A surface crowded with arginines poses an awkward chemical problem for a binder. Each arginine ends in a positive charge that can pair with a carboxylate or donate hydrogen bonds, but it also has a hydrocarbon stem that can rest against nonpolar groups, and water competes for every polar contact. The target here, the ferredoxin subunit of a non-heme iron oxygenase from Variovorax, presented such a surface, made largely of loops. The binder was a nanobody. All structures were predictions, and every effect on binding was judged by computation from those models, not measured.

Target sequence: MTVRLCQWSDVLEGIPLRVVGPRSRQLAVFRVGEEVYVTEAACTHGRAWLTEGGQQGHHVHCPLHGGVFDVRTGASVSPPCTVALRTYRARVEAGFVNLAAEPTETR

Starting nanobody sequence: QVQLVESGGGLAKPGGSLRLSCVATGTIFNIWIMGWYRQAPGKDRELVAEIIGESFTQYADSVKGRFTISRDDAKNAVYLQMSDLKSEDTAVYYCNIDMPDPGSPYGEGIDYWGQGTRVTVSS

Computed backbone of the complex, before any changes:
Amino acid sequence: MTVRLCQWSDVLEGIPLRVVGPRSRQLAVFRVGEEVYVTEAACTHGRAWLTEGGQQGHHVHCPLHGGVFDVRTGASVSPPCTVALRTYRARVEAGFVNLAAEPTETR
Amino acid sequence: QVQLVESGGGLAKPGGSLRLSCVATGTIFNIWIMGWYRQAPGKDRELVAEIIGESFTQYADSVKGRFTISRDDAKNAVYLQMSDLKSEDTAVYYCNIDMPDPGSPYGEGIDYWGQGTRVTVSS
């Protein structure tokens, strides 16, 4: 099952795009060359949208406290951020960024 | 294996208050997201409130200013303080948590859901 998030042409290198995903969650879409990555848009350390910070390659910066995350894995790259971002499996199909259905244990 | 146990639902009058609690037990990792959803008869399940990481909260527009979500990571618990209840708040309320999937090299998560607690608001 796929969920369409946005047009690929709307995702610019180095400029993350905030979109609405399943269950009204705010997601961030990142472009690195022809690669697409999707994470939660909310910073795990403070009340900020990661799409309002900077992106350099695979790294996104939280605009509040300077935390850095790797968009490929969600991993925190630098302290003080210790909680990784949730990531989502995504790919570009037919000019759109599509998200795979989320796994769930109880459903 | 993770189990969520909701409590605190029940019958309330319009303008009243209830406090929902949800405790996660089992094999618990760092919980990314804790939240509350609700489903009224004949409607889809909708987000009520969620807390992402330490302090990033989101609320449905219909509950802003009336409901407050909080989390207690030491107890693996999430709470929903409901105030100024309205008949439109009548629903089954479900606890949700989102944790890292240990089998995912890319930071993907697994959602867990409670069985729900009924809230009825009637005069």
């Amino acid at each position: 099952m796929t969920v369409r998030l946005c047009q690929w042409s709307d995702v610019l290198e180095g400029i993350p795009l905030r979109v609405v995903g399943p269950r009204s969650r705010q997601l961030a879409v990142f472009r690195v060359g022809e690669e697409v990555y999707v994470t939660e848009a909310a910073c795990t350390h403070g009340r900020a949208w990661l799409t309002e910070g900077g992106q350099q390659g695979h790294h996104v910066h939280c605009p509040l406290h300077g935390g850095v995350f790797d968009v490929r894995t969600g991993a925190s790259v630098s302290p003080p951020c210790t909680v990784a971002l949730r990531t989502y499996r995504a790919r570009v199909e037919a000019g759109f960024v599509n998200l795979a259905a989320e796994p769930t244990e109880t459903r | 294996q993770v189990q969520l146990v909701e409590s605190g639902g029940g019958l309330a009058k319009p303008g009243g208050s209830l406090r929902l609690s949800c405790v996660a037990t089992g094999t618990i990792f760092n919980i990314w997201i804790m939240g509350w959803y609700r489903q009224a008869p004949g409607k889809d399940r909708e987000l009520v409130a969620e807390i992402i990481g330490e302090s990033f909260t989101q609320y449905a527009d219909s509950v802003k200013g009336r409901f407050t979500i909080s989390r207690d990571d030491a107890k693996n618990a999430v709470y929903l303080q409901m105030s100024d209840l309205k008949s439109e708040d009548t629903a089954v309320y479900y606890c949700n948590i989102d944790m890292p999937d240990p089998g995912s090299p890319y930071g993907e998560g697994i959602d867990y859901w409670g069985q729900g607690t009924r809230v009825t608001v009637s005069s």

Residues were numbered sequentially along each chain, not by an antibody scheme. Every replacement was made in the nanobody, and each trial was compared with the parent sequence, meaning the best design up to that point. The starting nanobody had no reliably predicted position on the target.

The first trial combined D98S and G107T in CDR3, and was computed to be unfavorable. One replacement removed a negative charge, and the other put a branched side chain on a flexible glycine. Neither parent nor variant docked convincingly, so contacts could not explain the result or divide the blame. The starting sequence remained the parent.

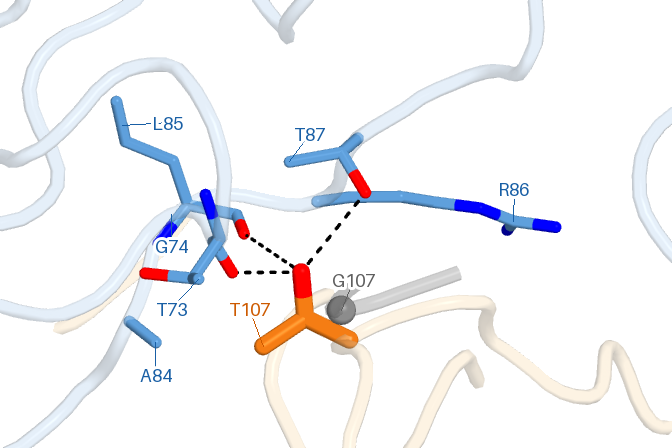
G107T is shown near target residues T73, A84, L85, R86 and T87, with the old side chain in gray, the new one in orange and the target's residues in blue. In every panel, a dashed line is a polar contact in that particular model; the description keeps to bonds found in a majority of the models.

With T57I in CDR2, predicted binding was essentially unchanged. Isoleucine kept the branched shape of threonine while giving up its hydroxyl, but the nanobody's placement stayed uncertain. The replacement was not kept.

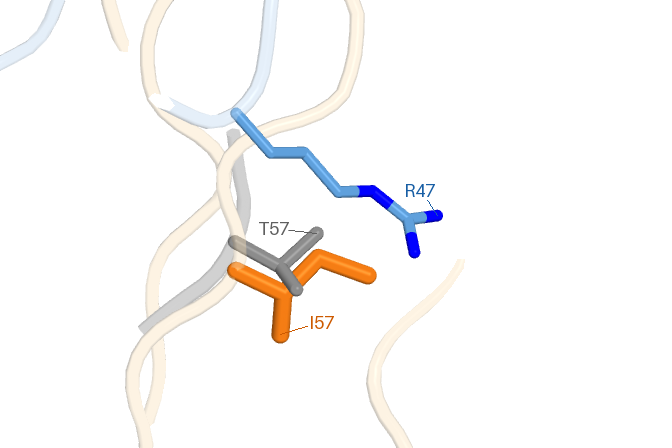
T57I is shown with target R47.

M99A, in CDR3, was predicted to strengthen binding. The nanobody now settled into a defined pose, although A99 itself made no consistent contact with the target. The benefit was therefore probably indirect: removing the long methionine side chain may have let the loop adopt a more suitable shape. This variant became the parent sequence.

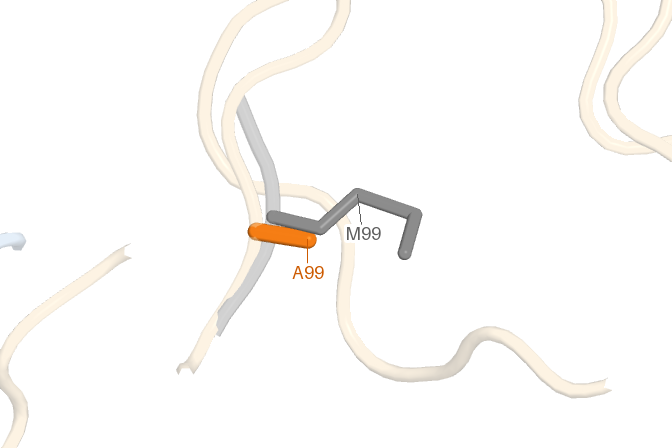
M99A is shown, with no target residue close enough to be drawn.

When F56I was introduced into CDR2, the modelled interface deteriorated. In the parent, the phenylalanine ring lay against target A42, R47, A48 and W49, whereas the variant could no longer be placed with confidence. Isoleucine is also hydrophobic, which suggested that this patch needed the breadth or flatness of the ring as well. F56 was retained.

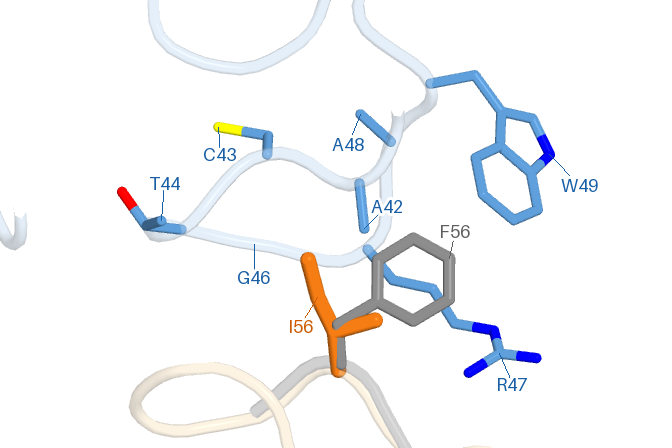
F56I is shown with the variant laid onto the earlier design's pose, near target A42, R47, A48 and W49.

Q58L, also in CDR2, was computed to be about neutral. Neither glutamine nor leucine held a persistent contact with the target, so the added hydrophobic surface had no evident partner. Elsewhere, nanobody I33 lost its packing against target R25, at no apparent net cost. The parent stayed as it was.

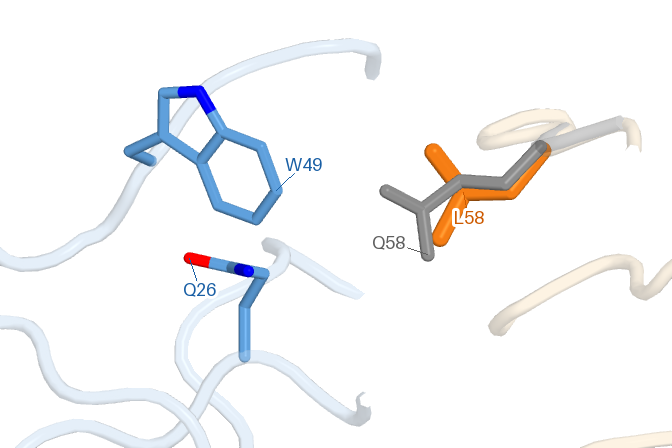
Q58L is shown with target Q26 and W49.

The next trial paired F56N in CDR2 with G107S in CDR3 and was predicted to weaken binding. The parent's F56 had covered the patch around target W49, while the backbone of G107 had hydrogen-bonded to target T87, including a bond between the two main chains. The variant had no dependable pose. A small polar amide seemed a poor substitute for the ring, and serine may have restricted the glycine's backbone, but the two effects could not be separated. Both replacements were dropped.

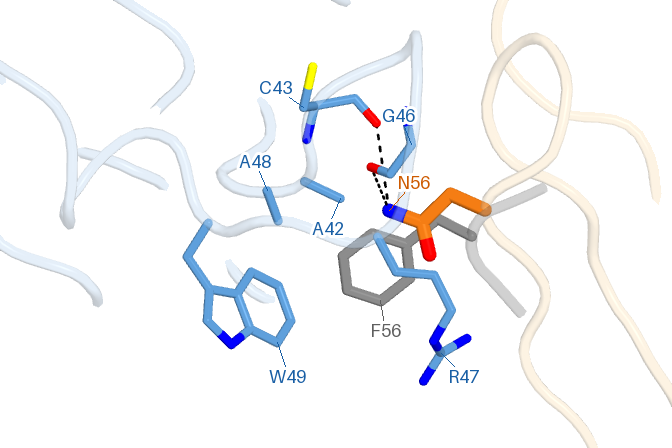
F56N is shown near target A42, R47, A48 and W49.

The modelled interface improved with W32R in CDR1. Tryptophan had packed against target A84, L85 and R86 and hydrogen-bonded to the backbone of A84. Arginine extended the packing to V83 and bonded to the backbone of L85 instead. Its long, flexible chain appeared to suit this stretch well enough to offset lying near the like charge of target R86. In CDR3, the backbone of E108 gained a hydrogen bond to target T87, while D98 lost a salt bridge with target R25. W32R joined M99A in the parent sequence.

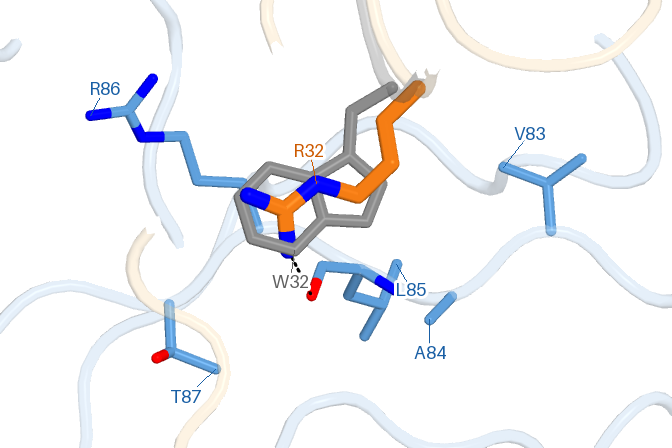
W32R is shown with target V83, A84, L85, R86 and T87.

At the same position, R32N was computed to be strongly unfavorable. Where arginine had lain along target V83 to R86 and bonded to the L85 backbone, asparagine left the whole nanobody without a credible pose. It removed the nearby like charges, but was probably too short to supply the packing that both arginine and tryptophan had offered. R32 stayed.

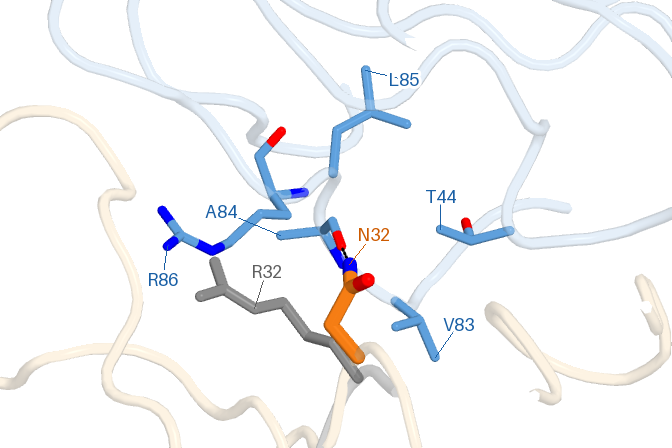
R32N is shown near target T44, V83, A84, L85 and R86.

Y106F in CDR3 left the modelled interface about as good as before. Tyrosine had only grazed target R72, T73 and T87, and with phenylalanine the backbone at this position hydrogen-bonded to T87. Nanobody E108 also gained packing against target R89, and framework W113 a hydrogen bond to target E105. These additions brought no clear net benefit, and the tyrosine hydroxyl seemed dispensable. The replacement was not adopted.

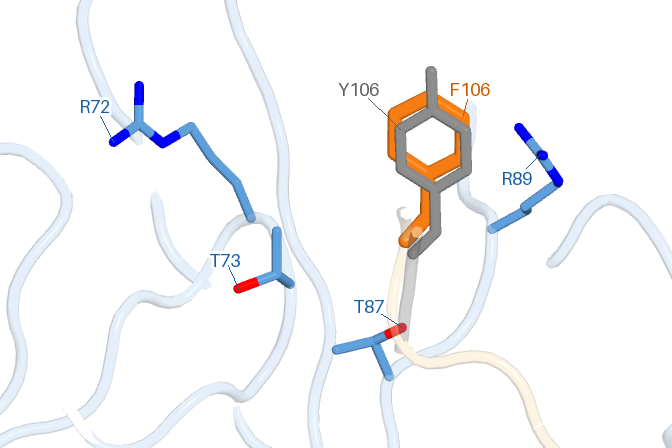
Y106F is shown with target R72, T73, T87 and R89.

Made together, R32Q in CDR1 and T57G in CDR2 were predicted to weaken binding. Glutamine hydrogen-bonded to the backbone of target A84 and L85, but of arginine's packing along V83 to R86 it kept only the contact with R86. Glycine preserved the bond from the backbone of position 57 to target R47, and nanobody D98 regained its salt bridge with target R25. Reduced packing at position 32 was a plausible cause, though a looser CDR2 could have contributed. Neither replacement was carried forward.

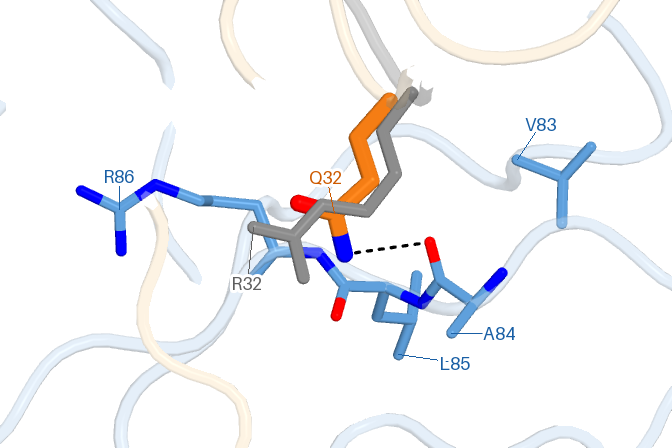
R32Q is shown with target V83, A84, L85 and R86.

E108D in CDR3 made no appreciable difference to predicted binding. The shorter acid kept both the backbone hydrogen bond to target T87 and the salt bridge with target R89, whose flexible side chain could presumably accommodate either length. The parent kept E108.

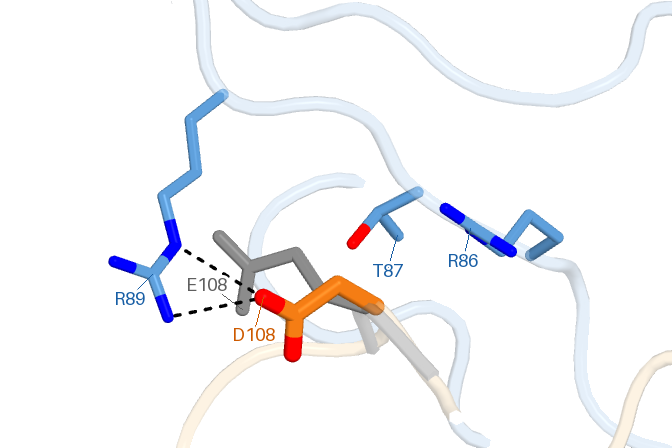
E108D is shown with target R86, T87 and R89.

A trial combining Y106W and G107R in CDR3 was computed to be unfavorable. W106 gained a backbone hydrogen bond to target T87, but R107 merely brushed T73 and T87, losing the bonds that glycine had made. The bond from nanobody E108 to T87 also disappeared, as did that from nanobody R32 to the target L85 backbone. A side chain at position 107 may have prevented the main chains from approaching closely, although the bulky tryptophan could not be excluded as a cause. The pair was discarded.

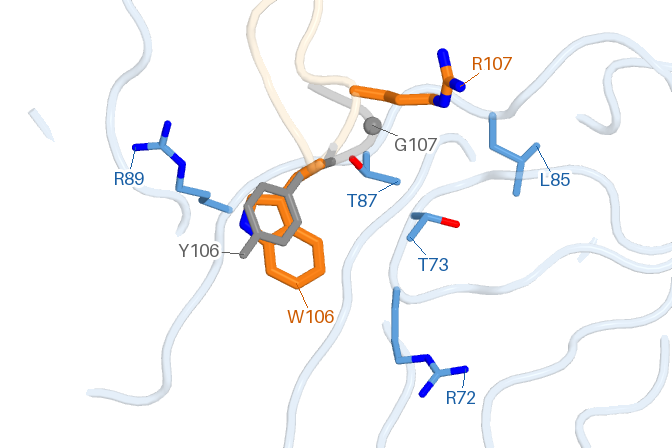
G107R and Y106W are shown with target R72, T73, L85, T87 and R89.

D98E and Y106R, both in CDR3, were together predicted to strengthen binding. Like the parent's aspartate, E98 packed against target R86 and formed a salt bridge with it. R106 exchanged tyrosine's glancing contacts for a backbone hydrogen bond to target T87, while nanobody N96 lost a hydrogen bond to target R23. The new bond to T87 had also appeared with phenylalanine and tryptophan without an overall gain, so the contacts did not clearly explain the improvement, and neither replacement could be credited alone. Both entered the parent sequence.

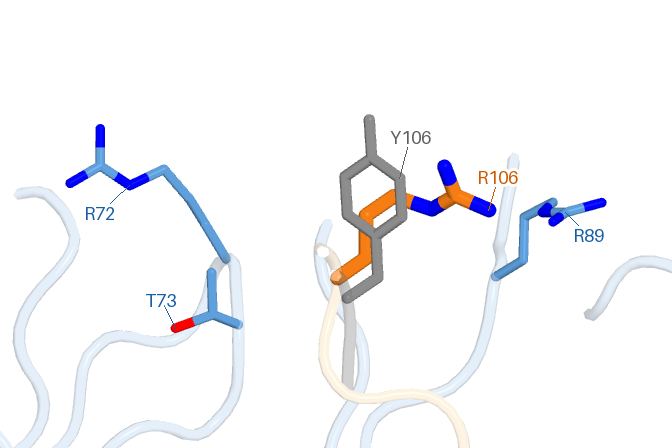
Y106R is shown with target R72, T73 and R89.

E50I, in CDR2, was computed to be favorable. Glutamate had formed a salt bridge with target R25, whereas isoleucine packed against the same arginine, and framework L47 gained contact with target S24. A likely explanation was that a carboxylate pays heavily to shed water on entering an interface, so that nonpolar contact with the arginine was worth more here than the ion pair. E50I was carried forward.

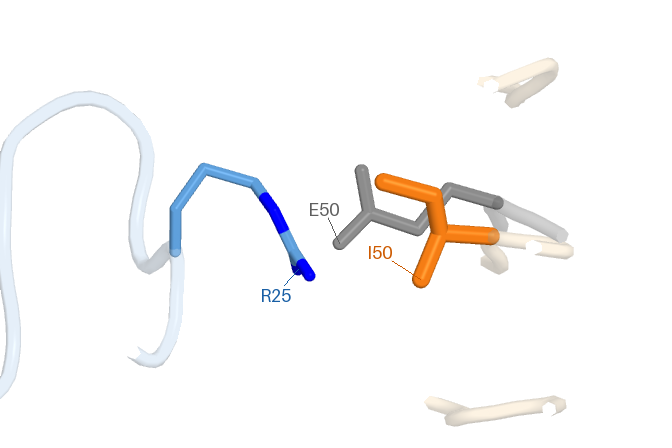
E50I is shown with target R25.

F56I was then tried in this newer parent, and the modelled interface again deteriorated. This time a pose survived, but isoleucine packed only against target G46 in place of the ring's contacts with A42, R47, A48 and W49. Neighboring S55 and T57 also lost their hydrogen bonds to target R47, suggesting that the ring helped seat the surrounding CDR2 segment. Phenylalanine remained.

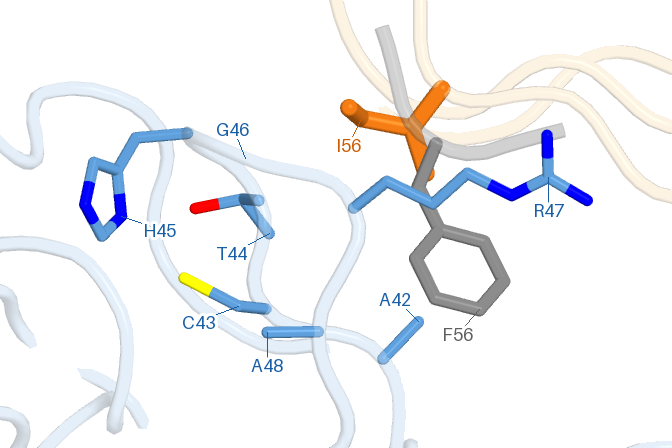
F56I is shown near target A42, T44, G46, R47 and A48.

The combination of S55R in CDR2 and E108I in CDR3 was predicted to weaken binding. Both positions kept their backbone hydrogen bonds, to target R47 and T87 respectively. I108 added packing against target Y88 and R89, and nanobody R106 was no longer close to the like charge of R89. These contacts did not account for the loss. Adding a positive charge and removing a negative one may have been costly against so many arginines, but neither replacement was tested alone. The parent was retained.

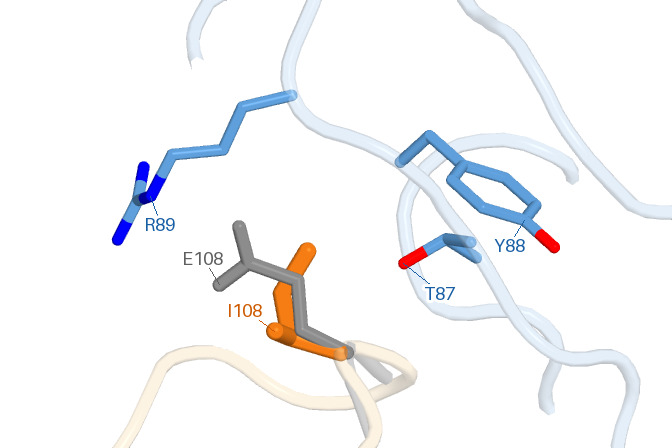
E108I is shown with target T87, Y88 and R89.

The best design overall carried W32R, E50I, D98E, M99A and Y106R. Its interface was confidently modelled and was computed to be far more favorable than that of the starting nanobody.

Best nanobody sequence: QVQLVESGGGLAKPGGSLRLSCVATGTIFNIRIMGWYRQAPGKDRELVAIIIGESFTQYADSVKGRFTISRDDAKNAVYLQMSDLKSEDTAVYYCNIEAPDPGSPRGEGIDYWGQGTRVTVSS

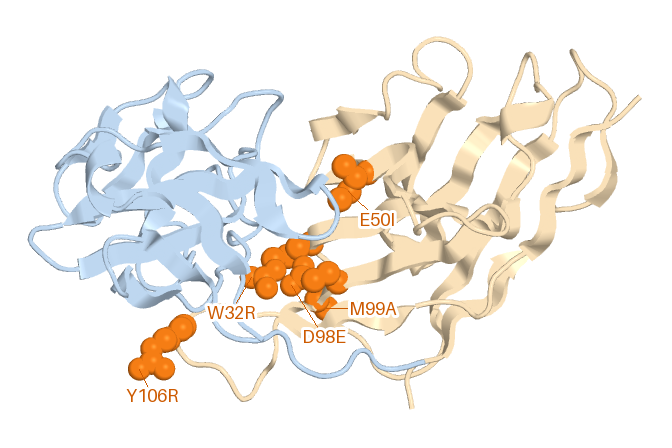
The whole final complex is shown with the target in pale blue, the binder in pale orange and the side chains that differ from the start as orange spheres.

For this target, the predictions favored an aromatic ring at nanobody position 56 against target A42, R47, A48 and W49, with its CDR2 neighbors hydrogen-bonding to R47. Position 32 did best with arginine, long enough to lie along target V83 to R86 and bond to the backbone. In CDR3, the favored arrangement had a small residue at 99, arginine at 106 together with glutamate at 98, and glycine at 107, where the main chain bonded to target T87. Either acid served at 108.

The target's arginines called for different partners in the models. Acids at nanobody positions 98 and 111 paired with R86, and D111 with R23 as well, while framework Y37 and W113 packed against R23. Against target R25, hydrophobic isoleucine at position 50 was preferred to a salt bridge. The predictions argued against giving up the ring at 56 or shortening the side chain at 32. More tentatively, since these changes were only tested in pairs, they also disfavored adding a side chain at 107, or placing a positive charge at 55 while removing the acid at 108.